Interviewer: The target is a cupin type-2 domain-containing protein: MEIRRLDRANLTPAYGILGERLQPWDALNAPFEGAWCVISGGGESTPHSHHEYEIFIAMAGRSTLVVDGTSHEFIAGDIVQLPPGCTHKVVNDHQEDFEYYGIWWDSDMSDAFLARHHKEKA

The starting nanobody, numbered sequentially along its chain: QVQLQESGGGLVQAGGSLRVSCAASGRTSSNYNIAWFRQAPGKEREFLAAMYWGPGRLYGDSVRGRFTISRDYAKNSVDLQLDGLRPEDTAVYYCAAVRLSVKPSRPENVDYWGQGTQVTVSS

The two are predicted to dock like this:
């Protein structure tokens, strides 16, 4: 068992957010990727679309999630499923930081996980 | 400082496949997009694919679904699967680290290059 405690000093500016990826982390052997993301007050993420499945888990604050041009309230405690290929961004029109986790995966990540655990390797 | 080490190049017959791997190391290596380029003799470096820091991938037009970029967490690498290889794919294949604020598809935006790995496709 390992604990990683996220530190704002380690956040990387990326695409309008500040973020820290879960990987690399040798003890984490997961079929998914992820990042802790922070959008400062008045900020917004760059619009983005991709083939991976993704969920957002809102941890603190409130925001607006725009998906294919439609706005949705996105606040602490919400979990959002983002379909592959949708165009999305997160907009923080409030003064407080908005914090969320993004978790994403695809079939390649699943195949790699199964290959690491395949019984026939014996 | 970011250090990039390519591996997996070699000789293969036309129609064959190879996987090239890019291991990135250094304290800030996770703060970059990782891209693959290639350079044939007498030609400019050509963008092939990039793995973004977050979700998403970018492919150059010339690969037309023949090449697939992925992360390998066991090796801590960004790999490029080269399928349906042809003699014109013969080149040195370079891994590149590109800061997140610029497009990874342009060679002039590259912050760090690997040493390159030779891929030779025989007819």
């Amino acid at each position: 068992m390992e604990i990683r405690r996220l530190d704002r000093a380690n956040l990387t500016p990326a695409y309008g957010i500040l973020g820290e990826r879960l990987q690399p982390w040798d003890a984490l052997n997961a079929p998914f990727e992820g990042a802790w993301c922070v959008i400062s007050g008045g900020g917004e993420s760059t619009p983005h679309s991709h083939h991976e499945y993704e969920i957002f888990i809102a941890m603190a604050g409130r925001s607006t999630l725009v998906v294919d041009g439609t706005s949705h309230e996105f606040i602490a405690g919400d979990i959002v499923q983002l379909p592959p290929g949708c165009t999305h961004k997160v907009v923080n029109d409030h003064q407080e930081d908005f914090e969320y986790y993004g978790i994403w995966w695809d079939s390649d990540m699943s195949d790699a996980f199964l290959a690491r655990h395949h019984k026939e390797k014996a | 400082q970011v250090q990039l080490q390519e591996s997996g190049g070699g000789l293969v017959q036309a129609g064959g496949s190879l996987r090239v791997s890019c291991a990135a190391s250094g304290r800030t290596s996770s703060n970059y997009n990782i891209a693959w380029f290639r350079q044939a003799p007498g030609k400019e470096r050509e963008f092939l694919a990039a793995m973004y820091w977050g979700p998403g991938r970018l492919y150059g037009d010339s690969v037309r679904g023949r090449f697939t970029i992925s992360r390998d967490y066991a090796k801590n690498s960004v790999d490029l699967q080269l399928d349906g290889l042809r003699p014109e794919d013969t080149a040195v294949y370079y891994c590149a680290a590109v800061r997140l604020s610029v497009k990874p598809s342009r060679p002039e935006n590259v912050d760090y290059w690997g040493q390159g790995t030779q891929v030779t496709v025989s007819s």

All structures and binding effects here come from computation rather than measurement.

What happens with the nanobody changes Gly54 to Asn and Arg57 to Gly?

Designer: Computed binding goes down sharply. Both sit in CDR2, where Gly54 grazes the target's Tyr15 and Trp104, while Arg57 rests against its His51 and forms a salt bridge with its Asp106. Glycine cannot supply that charge, but the mutant has no reliable pose to confirm the cause.

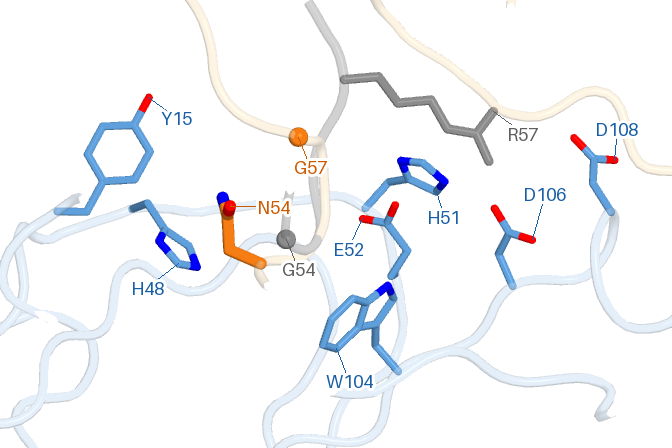
Gly54 to Asn and Arg57 to Gly near the target's Trp104 and Asp106, with old side chains gray, new ones orange and target residues blue. In every panel, a dashed line is a polar contact in that particular model; only those that persist from model to model count as bonds in the text.

Interviewer: How about Tyr52 to Asn, Pro55 to Gly and Leu100 to Phe?

Designer: A large predicted loss, with the pose uncertain. In the baseline, Tyr52 skims the target's Tyr15, CDR3's Leu100 meets its Ala14, and Pro55 nestles among its His48, His50, Glu52 and Trp104. Trading that rigid ring for glycine may cost both contact and loop shape.

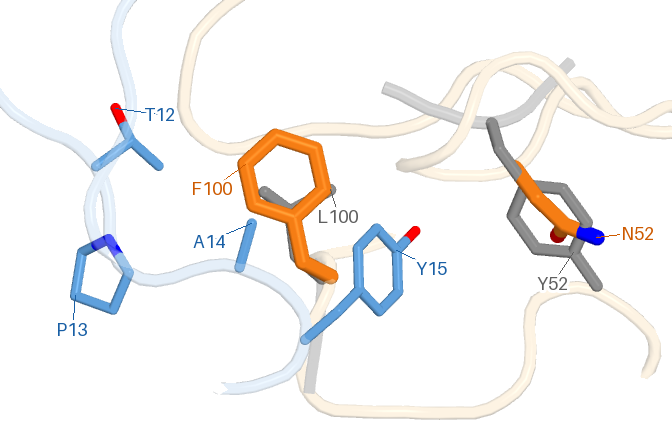
Leu100 to Phe and Tyr52 to Asn, overlaid on the baseline pose beside the target's Ala14 and Tyr15.

Interviewer: And Gly56 to His with Leu100 to Ile?

Designer: The predicted effect is strongly negative. Gly56 hydrogen-bonds through its backbone to the target's Glu52, an approach that may leave little room for a side chain. Without a dependable pose, I can't separate that from isoleucine's different branching.

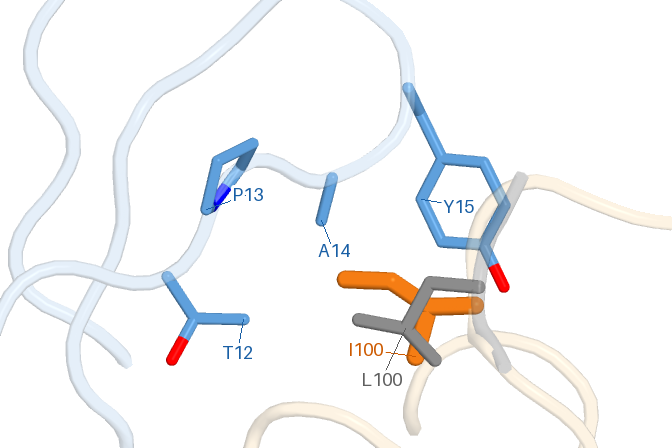
Leu100 to Ile, overlaid on the baseline pose near the target's Ala14.

Interviewer: What about Asn33 to Met and Arg57 to Tyr?

Designer: That comes out behind in the prediction. In CDR1, methionine drops Asn33's hydrogen bond to the target's Tyr15. Tyr57 keeps contact with the target's His51 and adds a hydrogen bond there, but loses the Asp106 salt bridge. A new hydrogen bond from framework Tyr73 to the target's Arg21 apparently doesn't compensate.

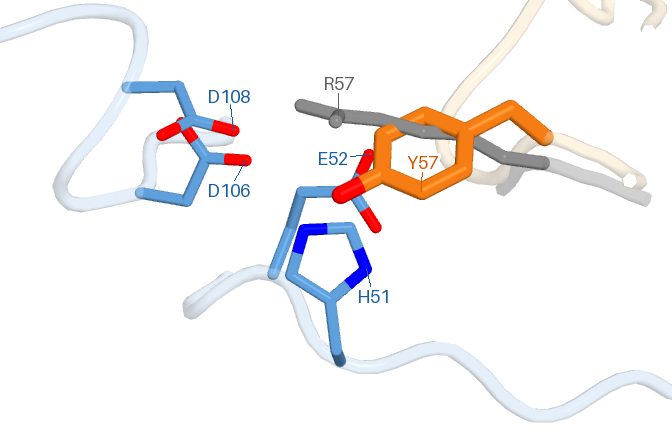
Arg57 to Tyr beside the target's His51 and Asp106.

Interviewer: Suppose Asn33 to Met comes with Tyr52 to Leu instead?

Designer: Computed binding is essentially unchanged, so the baseline stays. The hydrogen bond to the target's Tyr15 disappears again, and Leu52 only brushes that ring, as Tyr52 does. Since methionine is tolerated here, the previous loss probably owes more to replacing Arg57.

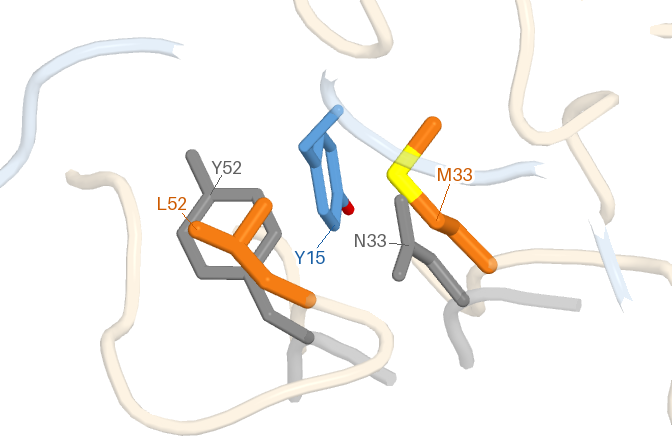
Asn33 to Met and Tyr52 to Leu next to the target's Tyr15.

Interviewer: What do Asn33 to Arg and Gly56 to Phe do?

Designer: They are computed to be very unfavorable, and the nanobody can't be placed with confidence. Both add bulk where small residues hydrogen-bond to the target, at its Tyr15 and Glu52 respectively, so crowding is plausible.

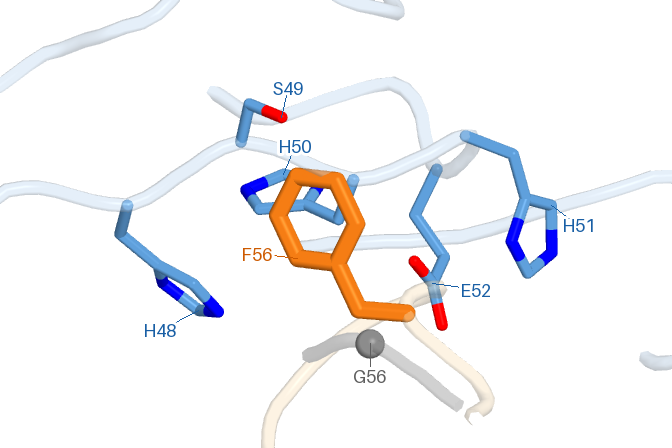
Gly56 to Phe, overlaid on the baseline pose near the target's His50 and Glu52.

Interviewer: And Ser30 to Glu, Tyr52 to Arg and Leu100 to Ile?

Designer: Computed binding goes down. Ser30, in CDR1, lightly touches the target's Arg21 and Pro24. Glutamate might seem a natural partner for that arginine, but no trustworthy pose emerges, and the contacts don't explain the loss.

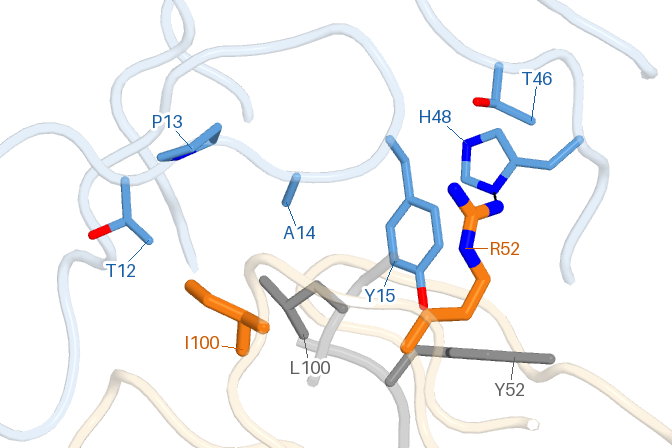
Leu100 to Ile and Tyr52 to Arg near the target's Ala14, Tyr15 and His48.

Interviewer: How does a mutant with Asn31 to Tyr, Tyr52 to Asp and Gly54 to Pro fare?

Designer: It comes out behind in the prediction, with its placement unresolved. Asn31 lies against the target's Thr12 and hydrogen-bonds to it. Tyrosine may be too large there, or proline may restrict a bend in CDR2 that glycine allows.

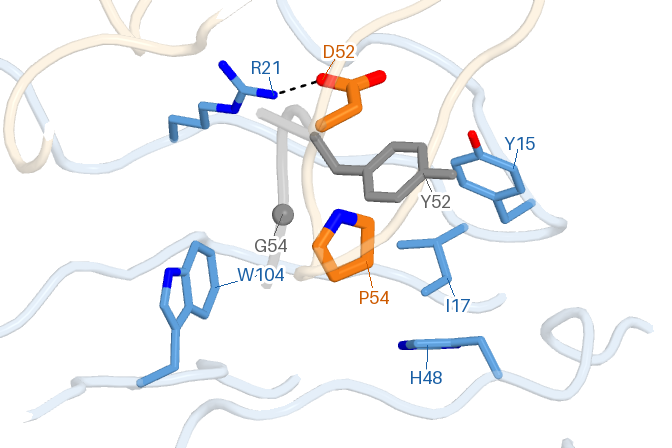
Gly54 to Pro and Tyr52 to Asp near the target's Tyr15 and Trp104.

Interviewer: What of Gly54 to Arg, Pro55 to Leu and Gly56 to Asp?

Designer: The predicted loss is large. This replaces the whole compact Gly-Pro-Gly segment and could bring aspartate near the target's similarly charged Glu52. That is inference, since the new pose is unreliable.

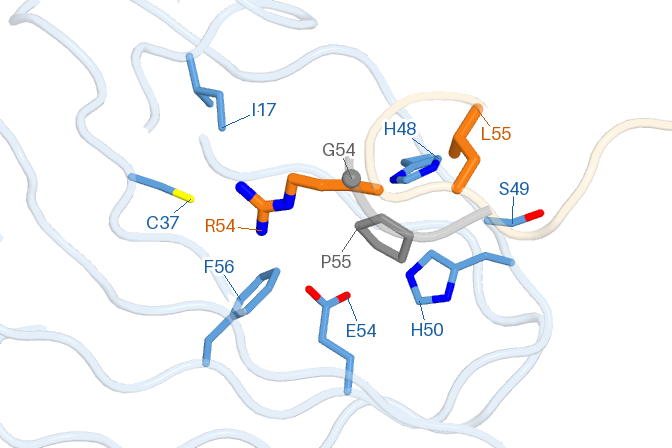
Pro55 to Leu and Gly54 to Arg, overlaid on the baseline pose by the target's His48 and His50.

Interviewer: And Gly54 to Glu, Pro55 to Ile and Gly56 to Glu?

Designer: Computed binding falls steeply, again without a credible pose. Isoleucine is hydrophobic but lacks the proline ring that fits against the target's histidines. With either charge at position 54 accompanying a loss, I suspect this segment's shape matters.

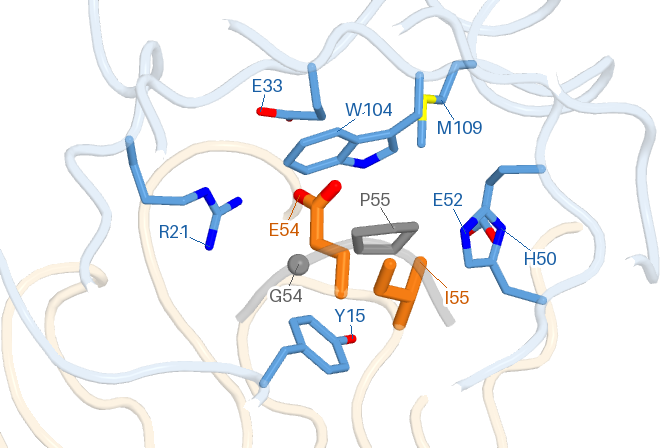
Pro55 to Ile and Gly54 to Glu near the target's His50, Glu52 and Trp104.

Interviewer: What about Ser30 to Asn, Asn31 to Ser and Leu100 to Pro?

Designer: A predicted gain, and this becomes the baseline. Asn30 sits more fully against the target's Pro24, and Ser31 keeps both the contact and the hydrogen bond with its Thr12. Pro100 meets the target's Tyr15 as well as Ala14. Proline often pairs well with aromatic rings, though the three changes share the credit.

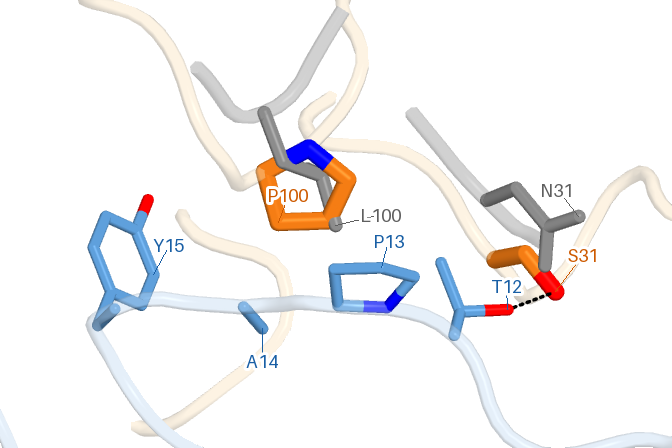
Leu100 to Pro and Asn31 to Ser beside the target's Thr12, Ala14 and Tyr15.

Interviewer: From there, Asn33 to Asp and Val102 to Leu?

Designer: The predicted effect is positive, so both carry forward. Asp33 keeps the hydrogen bond to the target's Tyr15, and a carboxylate is a good acceptor for a tyrosine hydroxyl. The nanobody's Trp53 also gains a backbone hydrogen bond to that residue. Position 102, in CDR3, has no lasting target contact before or after, so its role is unclear.

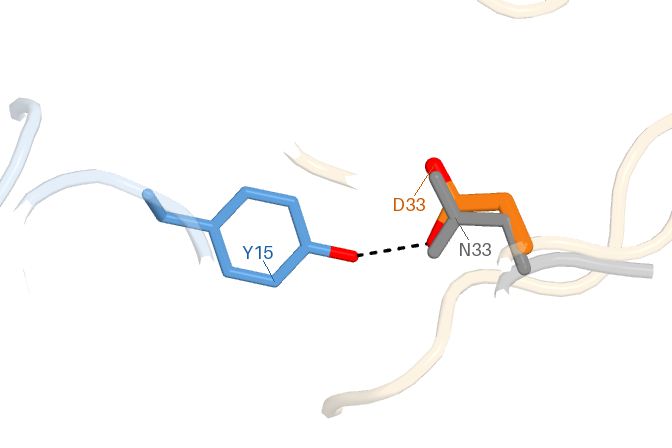
Asn33 to Asp beside the target's Tyr15.

Interviewer: And Asn30 to Gly, Trp53 to Phe and Ser101 to Gly?

Designer: That comes out far behind in the prediction. In this baseline, CDR2's Trp53 spreads across the target's Ala14, Tyr15, Gly19, Glu20, Arg21 and Ala35. The smaller phenylalanine loses Glu20 and Ala35, along with the backbone hydrogen bonds to Tyr15 and Arg21. Gly30 gives up Asn30's hydrogen bond to the target's Gln23 backbone and most of its Arg21 contact. Position 101 just grazes the target's Tyr15 either way, so the other changes look likelier causes.

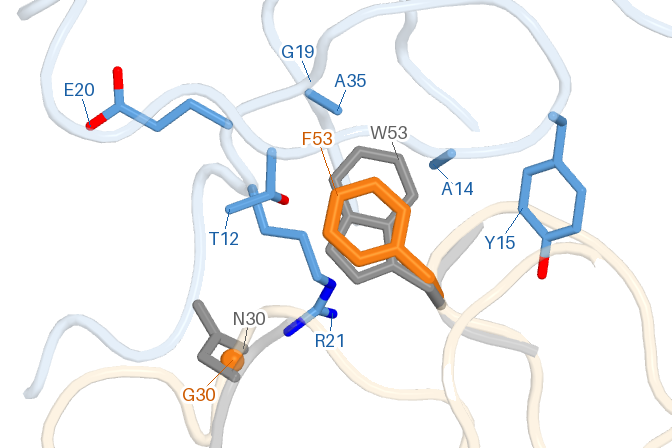
Trp53 to Phe and Asn30 to Gly near the target's Glu20, Arg21 and Ala35.

Interviewer: How do Ser31 to Pro, Pro55 to Glu and Gly56 to Tyr do?

Designer: They are computed to be strongly unfavorable, leaving the pose in doubt. Proline lacks serine's hydroxyl for bonding to the target's Thr12, glutamate may be repelled by its Glu52, and tyrosine could crowd the neighboring backbone contact.

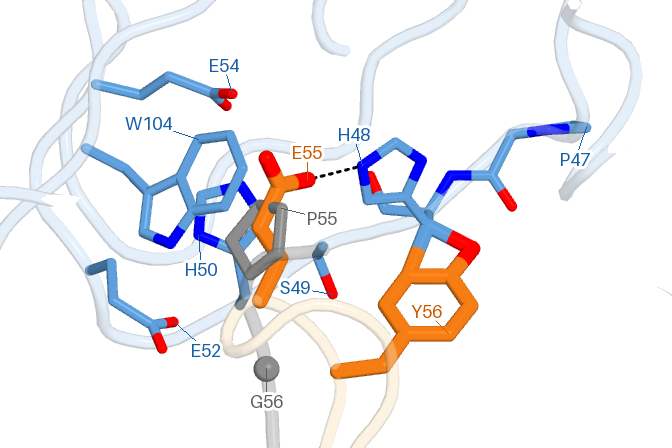
Pro55 to Glu and Gly56 to Tyr by the target's His48, His50 and Glu52.

Interviewer: What about Asn30 to Arg, Ser31 to Asn and Pro55 to Asn?

Designer: Computed binding goes down a long way, with no convincing pose. Arg30 could face the target's positive Arg21, and Pro55's ring is gone again. Asn31 already hydrogen-bonds to the target's Thr12 in the starting design, making it a weaker suspect.

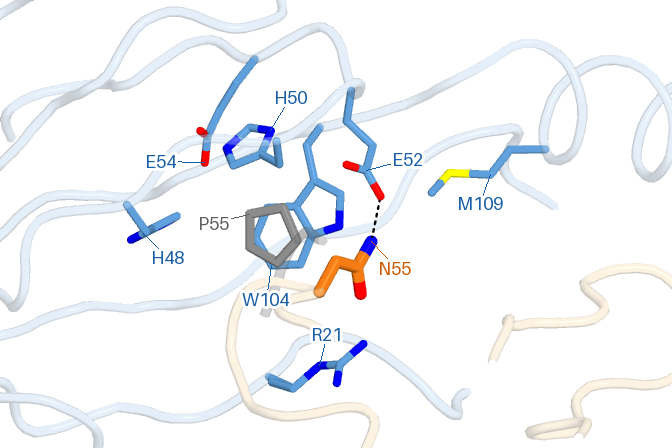
Pro55 to Asn near the target's His48, His50 and Trp104.

Interviewer: And Leu58 to Glu, Ser101 to Gly and Lys103 to Leu?

Designer: This comes out ahead in the prediction and becomes the baseline. Neither position 58 in CDR2 nor 103 in CDR3 touches the target consistently, before or after, and Gly101 only skims its Tyr15, like the serine. The contacts don't explain the gain; loop shape or the more negative overall charge might.

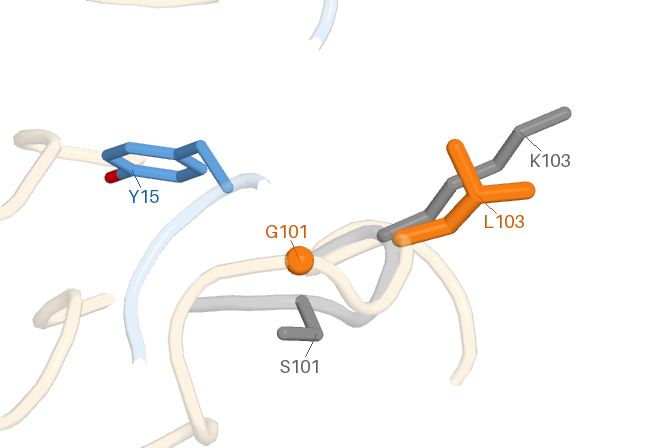
Ser101 to Gly and Lys103 to Leu, with the target's Tyr15.

Interviewer: Which design is best overall?

Designer: That last mutant, which is far ahead of the start in predicted binding, although its modelled interface is only moderately certain. It carries Asn30, Ser31, Asp33, Glu58, Pro100, Gly101, Leu102 and Leu103.

Its sequence is: QVQLQESGGGLVQAGGSLRVSCAASGRTSNSYDIAWFRQAPGKEREFLAAMYWGPGREYGDSVRGRFTISRDYAKNSVDLQLDGLRPEDTAVYYCAAVRPGLLPSRPENVDYWGQGTQVTVSS

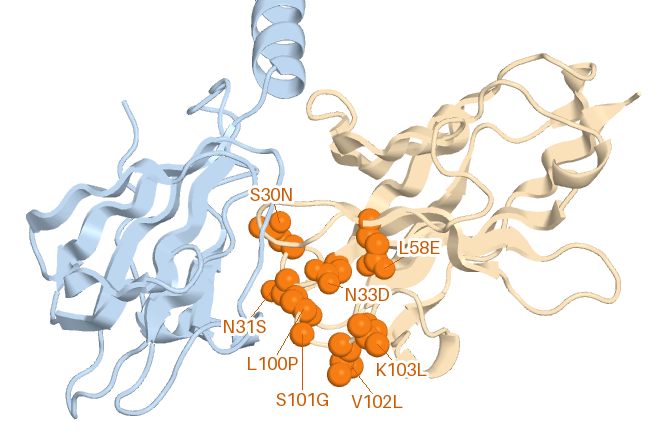
The final complex, with the target pale blue, the nanobody pale orange and the changed side chains as orange spheres.

Interviewer: So what does this target want from a binder?

Designer: The predictions favor a broad aromatic Trp53 over the target's Ala14, Tyr15, Gly19 to Arg21 and Ala35, followed by a compact Gly54-Pro55-Gly56 against its His48, His50, Glu52 and Trp104. They favor a positive Arg57 for the target's Asp106. Framework Arg71 and Tyr73, never varied, engage the target's Glu33, although Arg71 also lies near its like-charged Arg21.

In CDR1, small polar side chains are favored: Asn30 for the target's Arg21 and Gln23, Ser31 for its Thr12 and Asp33 for its Tyr15. In CDR3, Pro100 suits the target's Ala14 and Tyr15.

Because the changes come in groups, individual preferences remain inferences. Still, the predictions argue against shrinking Trp53, removing Arg57's charge or replacing any part of the Gly-Pro-Gly segment.